User: What chemical problem does this site on ferredoxin from Candidatus Woesearchaeota pose?

Model: It mixes acids and lysines with exposed backbone and hydrophobic side chains, so an antibody must negotiate both charge and shape. All structures and binding effects here are computed by a model, not measured.

User: The target is: MSDKIVDEKFAKWNGIDRLKIKWNPKIDTDKCIGCGMCVTSCGRDVFRFNYESRKAVVQKPYNCLVGCTSCESWCVAKAISFPDKEYVRDIIKKDGLAAKSVQEVNSNKSKYEVEK

The starting antibody Fv is: VH: DVQLQESGPSLVKPSQTLSLTCSVTGDSITSGFWSWIRKFPGNRLEYMGYVASSGRTYYNPSLKSRISITRDTSKNQYYLDLNSVTTEDTATYYCANDGFDYWGQGTLVTVSA VL: DIVLTQSPATLSVTPGNSVSLSCRASQSVYVHLHWYQQKSHESPRLLIKFASILESGIPSRFSGSGSGTDFTLSINSVETEDFGMYFCQQDTYLPETFGGGTKLEIK

The predicted pose of the binder on its target:
């Protein structure tokens, strides 16, 4: 059921259930010019295209990477909007994610060390 | 434990501006999109529009230049202004969060001479 | 605008029986169809999101199904607190739109 709004590989973000994080694009249909830029360029399959209306639609909102706004930049019609990125920083602070990342990096040198 | 509360006048005269405030507690309005929805007599619901925490807005074309939705993140409030009202704007006005899992209690606004 | 047509307009049921409420969209909304309950003098209450996902805190006797244009809200073994208005809503396309509602009442 939830696989229709998020792919399993994106269902968690930093150990948090993706469905609990309200981060996704919205498309103003009246402004959308139907260029398909967001559909073809988003690597996480957030968008699909309606060929009858010739408009992009958000199909899997929770495939969107938390904090990503790339498609807003690609949309020449300025039809795409997002929440404030400060919301994402608040999650990182509240759940102590930066400290968890420090621990992960320190414990896994072979995985993360710069290549020589 | 997010709570939304509408406030503003319950009676507005035709041609005036209807102005409402939504006060949000238990969460910051920096998250998501913040909406106004109204329910007319006869149980018809109409989505009016949103303001994103960034200030970007969307307005239902049915309301066009009559509507303005703004926010004040320092007060954790967002606002509805509906200009040039008529008796057809008589409705219960709700504020709601993104995904509509939290709604205010609603405030009835009557437009009458 | 996407028109959502709900049927029946009124549904009379004896508590303990099961019911199904219909919502039909004028064009495909995929699974972006949500269901709300509204009792007299209360705000709408989200029941089902994305056609079939039960909102936290909603009793399991509620379920939703459908995709595209045809959607169903089912209530297994209706209880007295279930009587009221039920609305569907789509958010595939802006403006978001609501159905006209189904009134669930005691038979």
């Amino acid at each position: 059921m939830s696989d229709k709004i998020v792919d399993e590989k994106f269902a968690k973000w930093n150990g948090i259930d993706r469905l609990k994080i309200k981060w996704n694009p919205k498309i103003d249909t009246d402004k959308c010019i139907g260029c398909g830029m967001c559909v073809t360029s988003c690597g996480r399959d957030v968008f699909r295209f309606n060929y009858e209306s010739r408009k992009a639609v958000v199909q899997k909102p929770y495939n969107c990477l938390v904090g990503c706004t790339s498609c807003e930049s690609w949309c020449v019609a300025k039809a795409i909007s997002f929440p404030d990125k400060e919301y994402v920083r608040d999650i990182i602070k509240k759940d102590g994610l930066a400290a968890k990342s420090v621990q992960e990096v320190n414990s896994n040198k072979s995985k993360y060390e710069v290549e020589k | 434990d997010v709570q939304l509360q509408e406030s503003g006048p319950s009676l507005v005269k035709p041609s005036q501006t209807l102005s409402l405030t939504c006060s949000v507690t238990g969460d910051s309005i920096t998250s998501g999109f913040w909406s106004w929805i109204r329910k007319f007599p006869g149980n018809r619901l109409e989505y009016m529009g949103y303001v994103a925490s960034s200030g970007r807005t969307y307005y239902n074309p049915s309301l066009k230049s009559r509507i303005s939705i703004t926010r004040d993140t320092s007060k954790n409030q967002y606002y509805l202004d509906l200009n040039s009202v008529t008796t057809e704007d008589t409705a219960t006005y709700y504020c709601a969060n993104d995904g509509f899992d939290y709604w205010g209690q609603g405030t009835l606004v009557t437009v009458s001479a | 605008d996407i028109v959502l047509t709900q049927s029946p307009a009124t549904l009379s049921v004896t508590p303990g029986n099961s019911v199904s409420l219909s919502c039909r969209a004028s064009q495909s909304v995929y699974v972006h169809l949500h269901w709300y309950q509204q009792k007299s003098h209360e705000s709408p209450r989200l029941l089902i999101k994305f056609a079939s996902i039960l909102e936290s805190g909603i009793p399991s006797r509620f379920s939703g199904s459908g995709s595209g244009t045809d959607f169903t809200l089912s209530i297994n073994s209706v209880e007295t607190e279930d009587f009221g208005m039920y609305f569907c809503q789509q958010d595939t396309y802006l403006p978001e739109t609501f159905g006209g509602g189904t009134k669930l009442e005691i038979k």

Numbering is sequential along each chain. Antibody residues are marked heavy or light, and unmarked ones are the target's. In the first trial, do heavy S28R, heavy S54R and light L94V gain or lose affinity?

Model: They gain predicted affinity and become the working design. Heavy Ser28 has no steady partner, whereas arginine there forms salt bridges with Glu86 and Asp90. Heavy Arg54 pairs with Glu72, where serine only grazed Phe82. Light Val94 trades a backbone hydrogen bond to Thr29 for packing against Asp28 and Thr29. Charge pairing plausibly helps, though no edit is isolated.

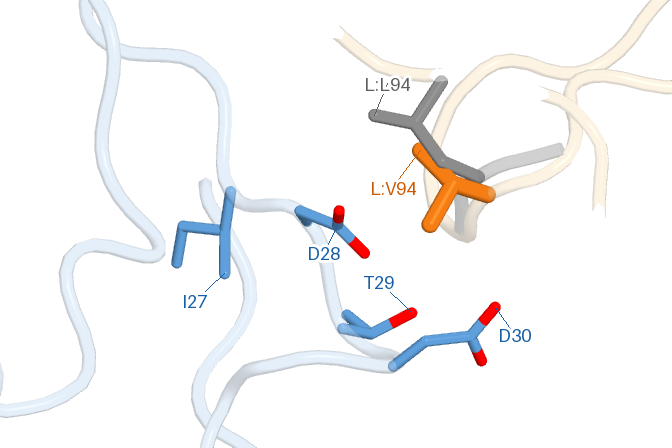
Light L94V beside Asp28 and Thr29, with the old side chain gray, the new one orange and target residues blue. These views use one predicted model apiece and draw its polar contacts as dashes; some don't hold up in repeat predictions, and the text doesn't count them.

User: Would heavy R28S, light H32N and light V94L disrupt binding?

Model: No, predicted binding is about the same, so the working design stays. Heavy Ser28 gives up the salt bridges, and light Leu94 restores the Thr29 bond. Light Asn32 keeps histidine's bond to the Gln59 backbone but loses its packing against Gln59 and Pro61. Heavy Arg28 appears dispensable in this combination.

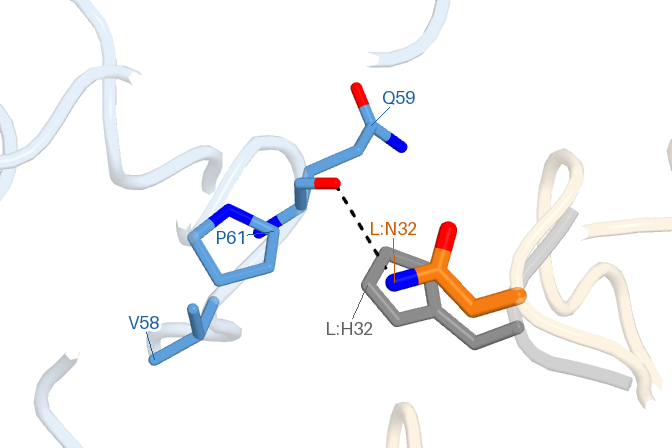
Light H32N near Gln59 and Pro61.

User: Up, down or flat: how do heavy R56T, heavy T57F and light E96D affect binding?

Model: Flat, by prediction, so none is kept. Heavy Thr56 loses arginine's links to Glu72 and the Ile80 backbone, heavy Phe57 finds no partner, and the shorter light Asp96 loses the Lys26 salt bridge. Heavy Arg54 may cover Glu72, but the contacts don't fully explain the tie.

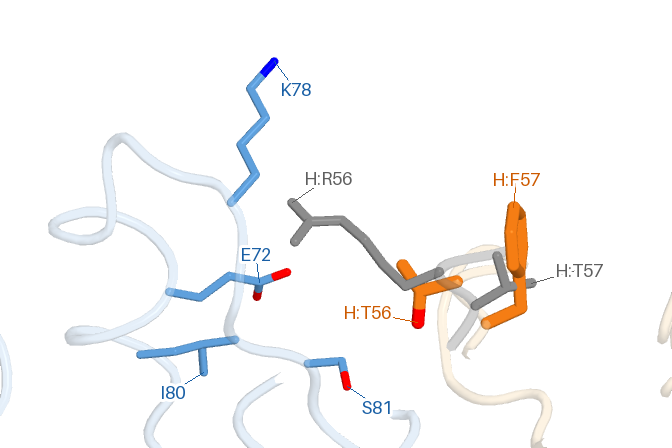
Heavy R56T and T57F near Glu72, Ile80 and Ser81.

User: True or false: heavy G32K, heavy Y50A and light F50N would outperform the working design.

Model: False, they are predicted to do far worse and are dropped. The model cannot place this variant reliably, so its contacts are unknown. The edits remove heavy Tyr50's ring from Lys26 and light Phe50's from Ile5 and Tyr62, and put a long cation near Pro83. Any of these could be responsible.

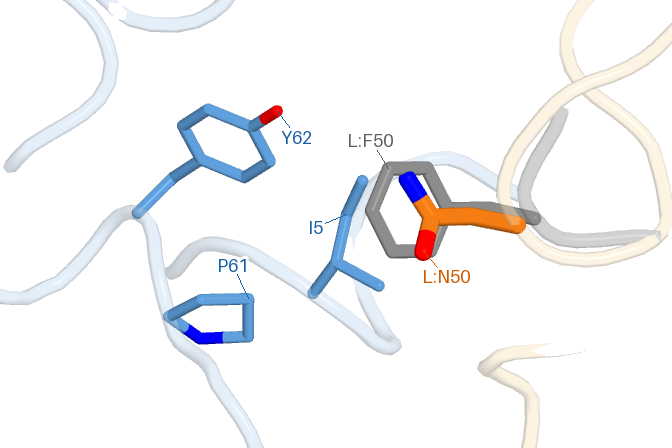
Light F50N with Ile5, Pro61 and Tyr62.

User: Do heavy S53A, light V31Q and light S52D gain or lose affinity?

Model: Neither, in the prediction, and the working design stands. Heavy Ala53 loses serine's hydrogen bonds to Phe82 but still rests against Pro83 and Asp84, suggesting the hydroxyl is optional. Light Gln31 adds Ile5 to its Lys4 contact, while light Asp52 leaves Met1.

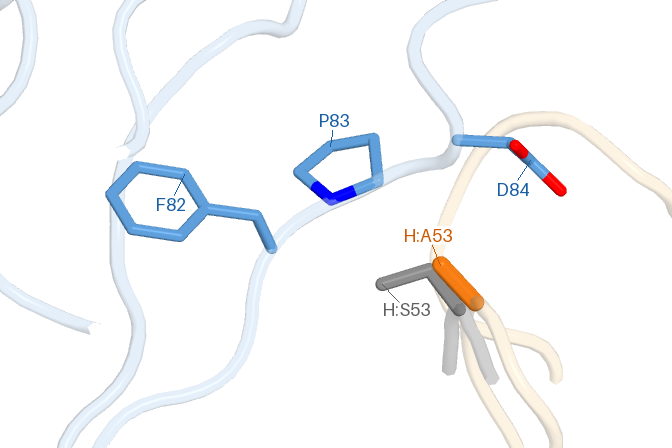
Heavy S53A beside Phe82, Pro83 and Asp84.

User: Would heavy S31N, F33Y and S53L disrupt binding?

Model: Yes, predicted binding falls sharply, so they are discarded. Yet heavy Asn31 adds hydrogen bonds to Tyr87 and Asp90, and heavy Tyr33 to the backbone of Asn24, Lys26 and Ser81. Heavy Leu53 puts a branched chain against Phe82, Pro83 and Asp84, where serine sat. Crowding is possible, but the contacts don't explain the drop.

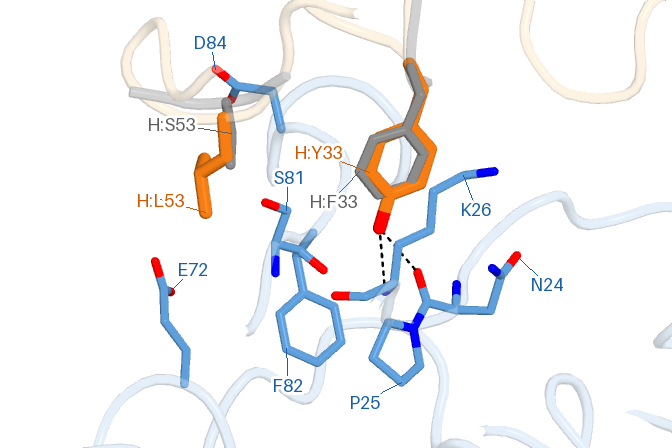
Heavy F33Y and S53L near Lys26, Ser81, Phe82 and Asp84.

User: Up, down or flat for heavy I29V, light S52M and light I53L?

Model: Up, by prediction, and all are carried forward. Heavy position 29 has no steady contact before or after. Light Met52 lies against Met1, as serine did, and light Leu53 leaves Ser2 to brush Ile5 and Leu19. A better hydrophobic fit is conceivable, though the contacts say little.

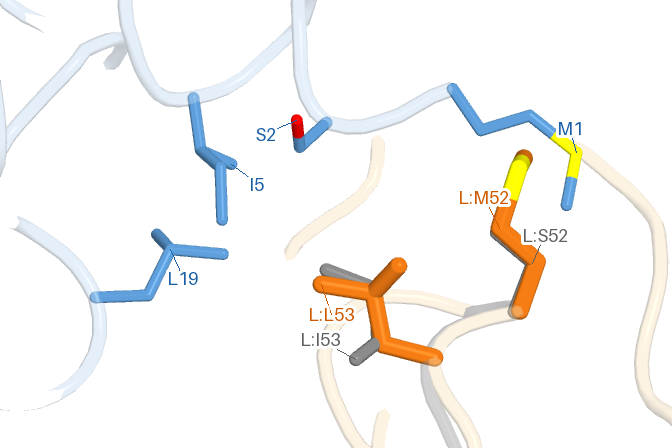
Light I53L and S52M near Met1, Ser2, Ile5 and Leu19.

User: True or false: heavy D98N, light Y30W and light T92L would beat the working design.

Model: True, the model favors them, and they join it. Light Tyr30 touched Lys4 and Gln59; the larger tryptophan also covers Asp3, Ile5 and Lys60, and moves its hydrogen bond from Lys4 to Asp3. Heavy Asn98 exchanges the Lys26 salt bridge for a hydrogen bond to Asn24. Light Leu92 keeps the Val57 contact with a more hydrophobic side chain. The broader ring is a plausible contributor.

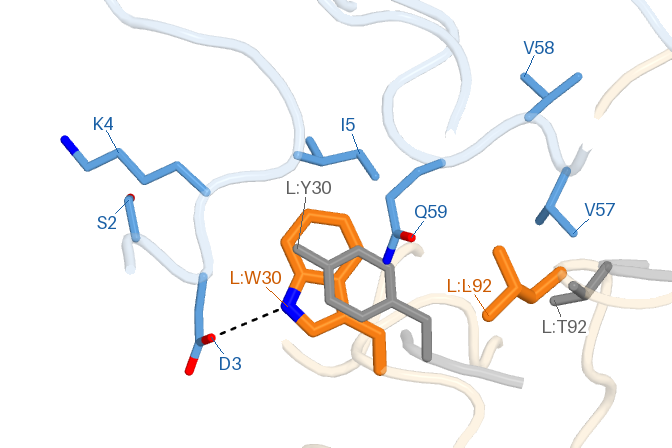
Light Y30W and T92L near Asp3, Lys4, Ile5, Val57 and Gln59.

User: Do heavy R28S, heavy R54S and light V94L gain or lose affinity?

Model: They lose a great deal of predicted affinity and are set aside. The serines forfeit the salt bridges to Glu86, Asp90 and Glu72, light Leu94 only skims Thr29, and heavy Arg71 loses Asp84. The second trial tied with two of these reversions, which points toward heavy Arg54, although the background has changed.

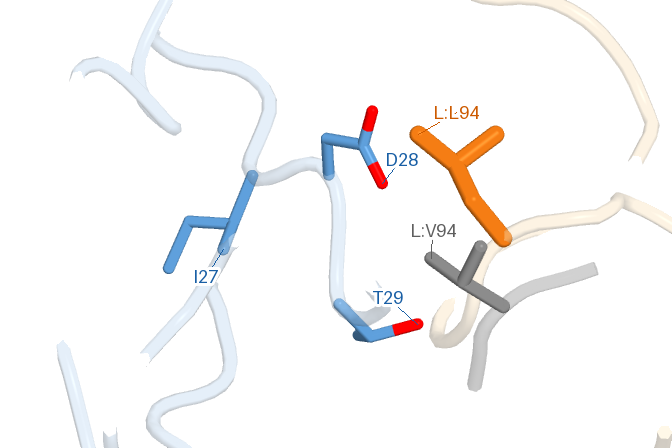
Light V94L beside Ile27, Asp28 and Thr29.

User: Would heavy D101E, light W30Y and light H32Q disrupt binding?

Model: Yes, modelled binding weakens, so the working design holds. Heavy Glu101 preserves the Lys22 salt bridge, but heavy Asn98 loses its bonds to Lys22 and Asn24. Light Tyr30 covers less than tryptophan, and light Gln32 keeps the Gln59 bond without histidine's packing on Ile5 and Pro61. Shrinking both ring contacts may be costly.

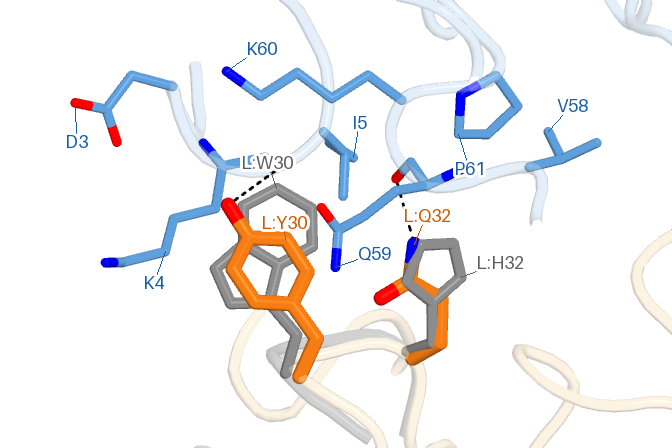
Light W30Y and H32Q near Lys4, Ile5, Gln59 and Pro61.

User: Up, down or flat for heavy S53G, light F50S and light L92M?

Model: Down, by prediction, and none is retained. Heavy Gly53 loses the Phe82 backbone bond and most contact with Pro83 and Asp84. Light Ser50 cannot replace phenylalanine against Ile5 and Tyr62, while light Met92 still meets Val57. Lost packing is the likely cost.

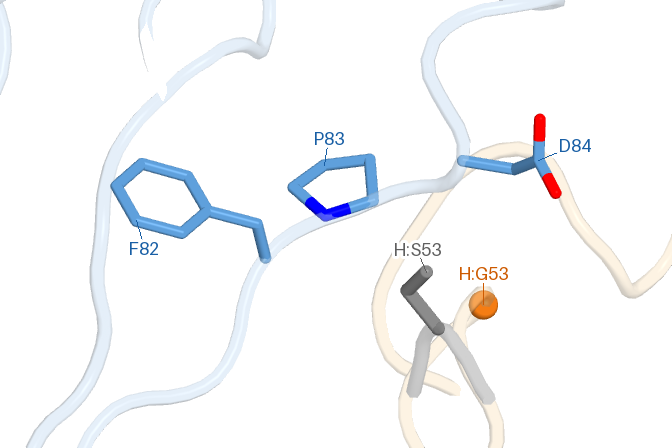
Heavy S53G beside Phe82, Pro83 and Asp84.

User: True or false: heavy F33L, heavy Y50F and light V94I would outperform the working design.

Model: False, they are expected to do far worse and are left out. Heavy Leu33 keeps Lys26 and Pro83 but loses the ring's contact with Ser81 and Phe82, and heavy Thr30 lets go of Asp84. Heavy Phe50 still meets Lys26, and light Ile94 hydrogen-bonds to Thr29 through its backbone. The missing ring at heavy 33 is the leading suspect.

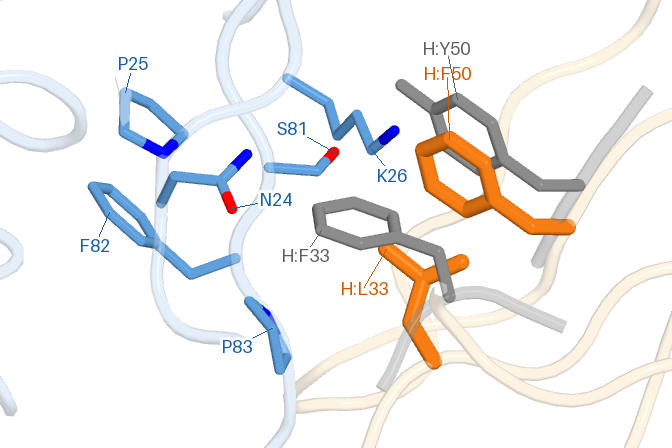
Heavy F33L and Y50F near Lys26, Ser81, Phe82 and Pro83.

User: Do heavy R28D, S31A and F33Y gain or lose affinity?

Model: They lose predicted affinity and are not adopted. Heavy Asp28 replaces salt bridges with a negative charge near Asp90, probably a repulsive one. Heavy Ala31 still touches Tyr87, and heavy Tyr33 keeps the ring's packing while adding backbone hydrogen bonds.

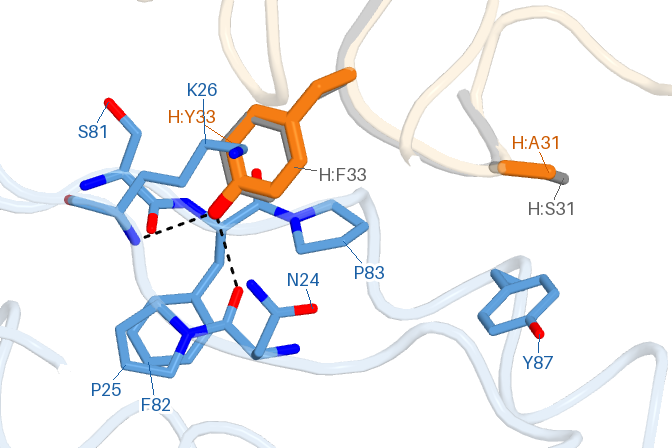
Heavy F33Y and S31A near Asn24, Lys26, Phe82 and Tyr87.

User: Would heavy A52G, S53L and T57V disrupt binding?

Model: Yes, severely in the prediction, so they are dropped. No dependable bound arrangement emerges. Heavy Ala52 and Thr57 only grazed the target, whereas heavy Ser53 sat against Pro83 and Asp84. Both variants with leucine there fare badly, suggesting limited room without proving it.

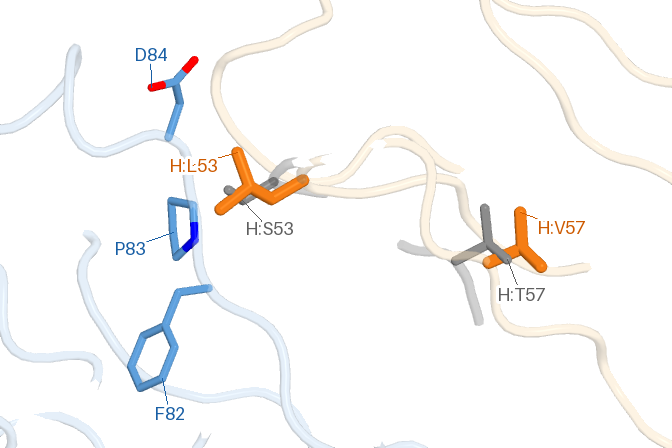
Heavy S53L and T57V, with Phe82, Pro83 and Asp84.

User: Up, down or flat for heavy R28S, light W30Y and light H32Q?

Model: Far down, by prediction, leaving the working design unchanged. The light edits again give up packing on Asp3, Ile5, Lys60 and Pro61, and heavy Ser28 loses Glu86 and Asp90. The drop exceeds the tenth trial's, so those salt bridges may matter more when the light chain's contacts shrink.

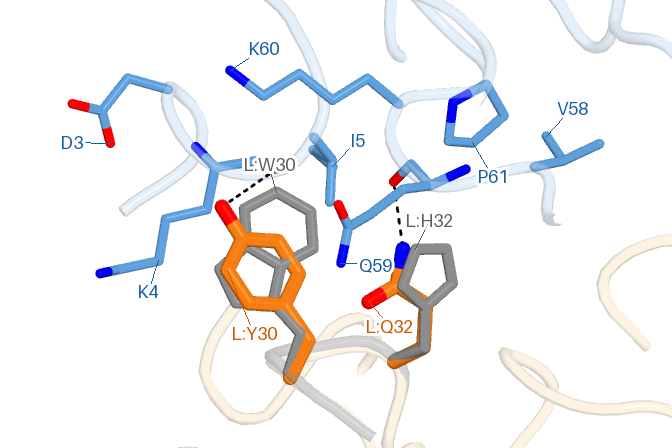
Light W30Y and H32Q near Asp3, Ile5, Lys60 and Pro61.

User: True or false: heavy F33Y, light W30Y and light V94P would beat the working design.

Model: False, the prediction is a tie, so none is kept. Heavy Tyr33 adds backbone bonds to Asn24, Lys26, Ser81 and Phe82, light Tyr30 retreats to Lys4 and Gln59, and light Pro94 touches Thr29 as valine did. Gains and losses may cancel. Heavy Tyr33 alone now seems an unlikely cause of the earlier drops.

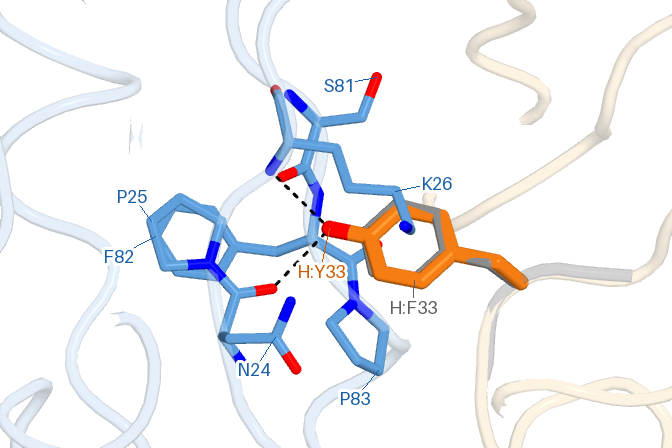
Heavy F33Y near Asn24, Lys26, Ser81 and Phe82.

User: Do heavy R28S, heavy D101E and light V94P gain or lose affinity?

Model: They lose predicted affinity and are discarded. Heavy Ser28 again forfeits Glu86 and Asp90, while light Pro94 keeps Thr29. Heavy Glu101 keeps Lys22, but heavy Asn98 shifts from Lys22 and Asn24 to Lys26. Either heavy edit could explain the loss.

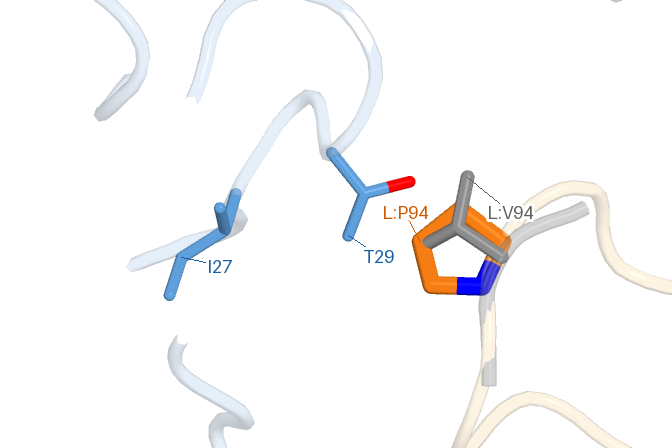
Light V94P beside Ile27 and Thr29.

User: Which design comes out best?

Model: The working design from the eighth trial, predicted to bind far better than the start, with a confidently modelled interface. It carries heavy S28R, I29V, S54R and D98N, and light Y30W, S52M, I53L, T92L and L94V.

Its sequence is: VH: DVQLQESGPSLVKPSQTLSLTCSVTGDRVTSGFWSWIRKFPGNRLEYMGYVASRGRTYYNPSLKSRISITRDTSKNQYYLDLNSVTTEDTATYYCANNGFDYWGQGTLVTVSA VL: DIVLTQSPATLSVTPGNSVSLSCRASQSVWVHLHWYQQKSHESPRLLIKFAMLLESGIPSRFSGSGSGTDFTLSINSVETEDFGMYFCQQDLYVPETFGGGTKLEIK

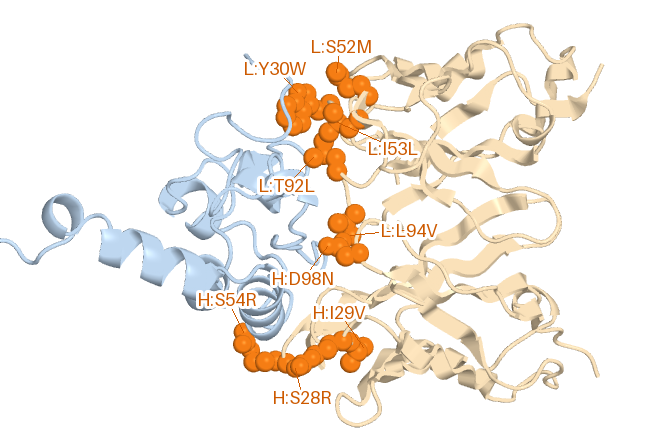
The final complex, with the target pale blue, the binder pale orange and the changed side chains as orange spheres.

User: What does this target want from a binder?

Model: With the caution that edits came in groups, the predictions favor arginine at heavy 54 for Glu72 and, in most combinations, at heavy 28 for Glu86 and Asp90. They favor an aromatic ring at heavy 33 against Lys26 and Ser81 through Pro83, and serine or alanine at heavy 53. On the light chain, they favor rings around Ile5: tryptophan at 30, histidine at 32 and phenylalanine at 50. Heavy Asp101 pairs with Lys22 and heavy Tyr50 rests against Lys26, while heavy 56 and light 94 and 96 look more forgiving.

They argue against an acid at heavy 28, leucine or glycine at heavy 53, stripping the aromatic rings, and removing heavy Arg28 and Arg54 together.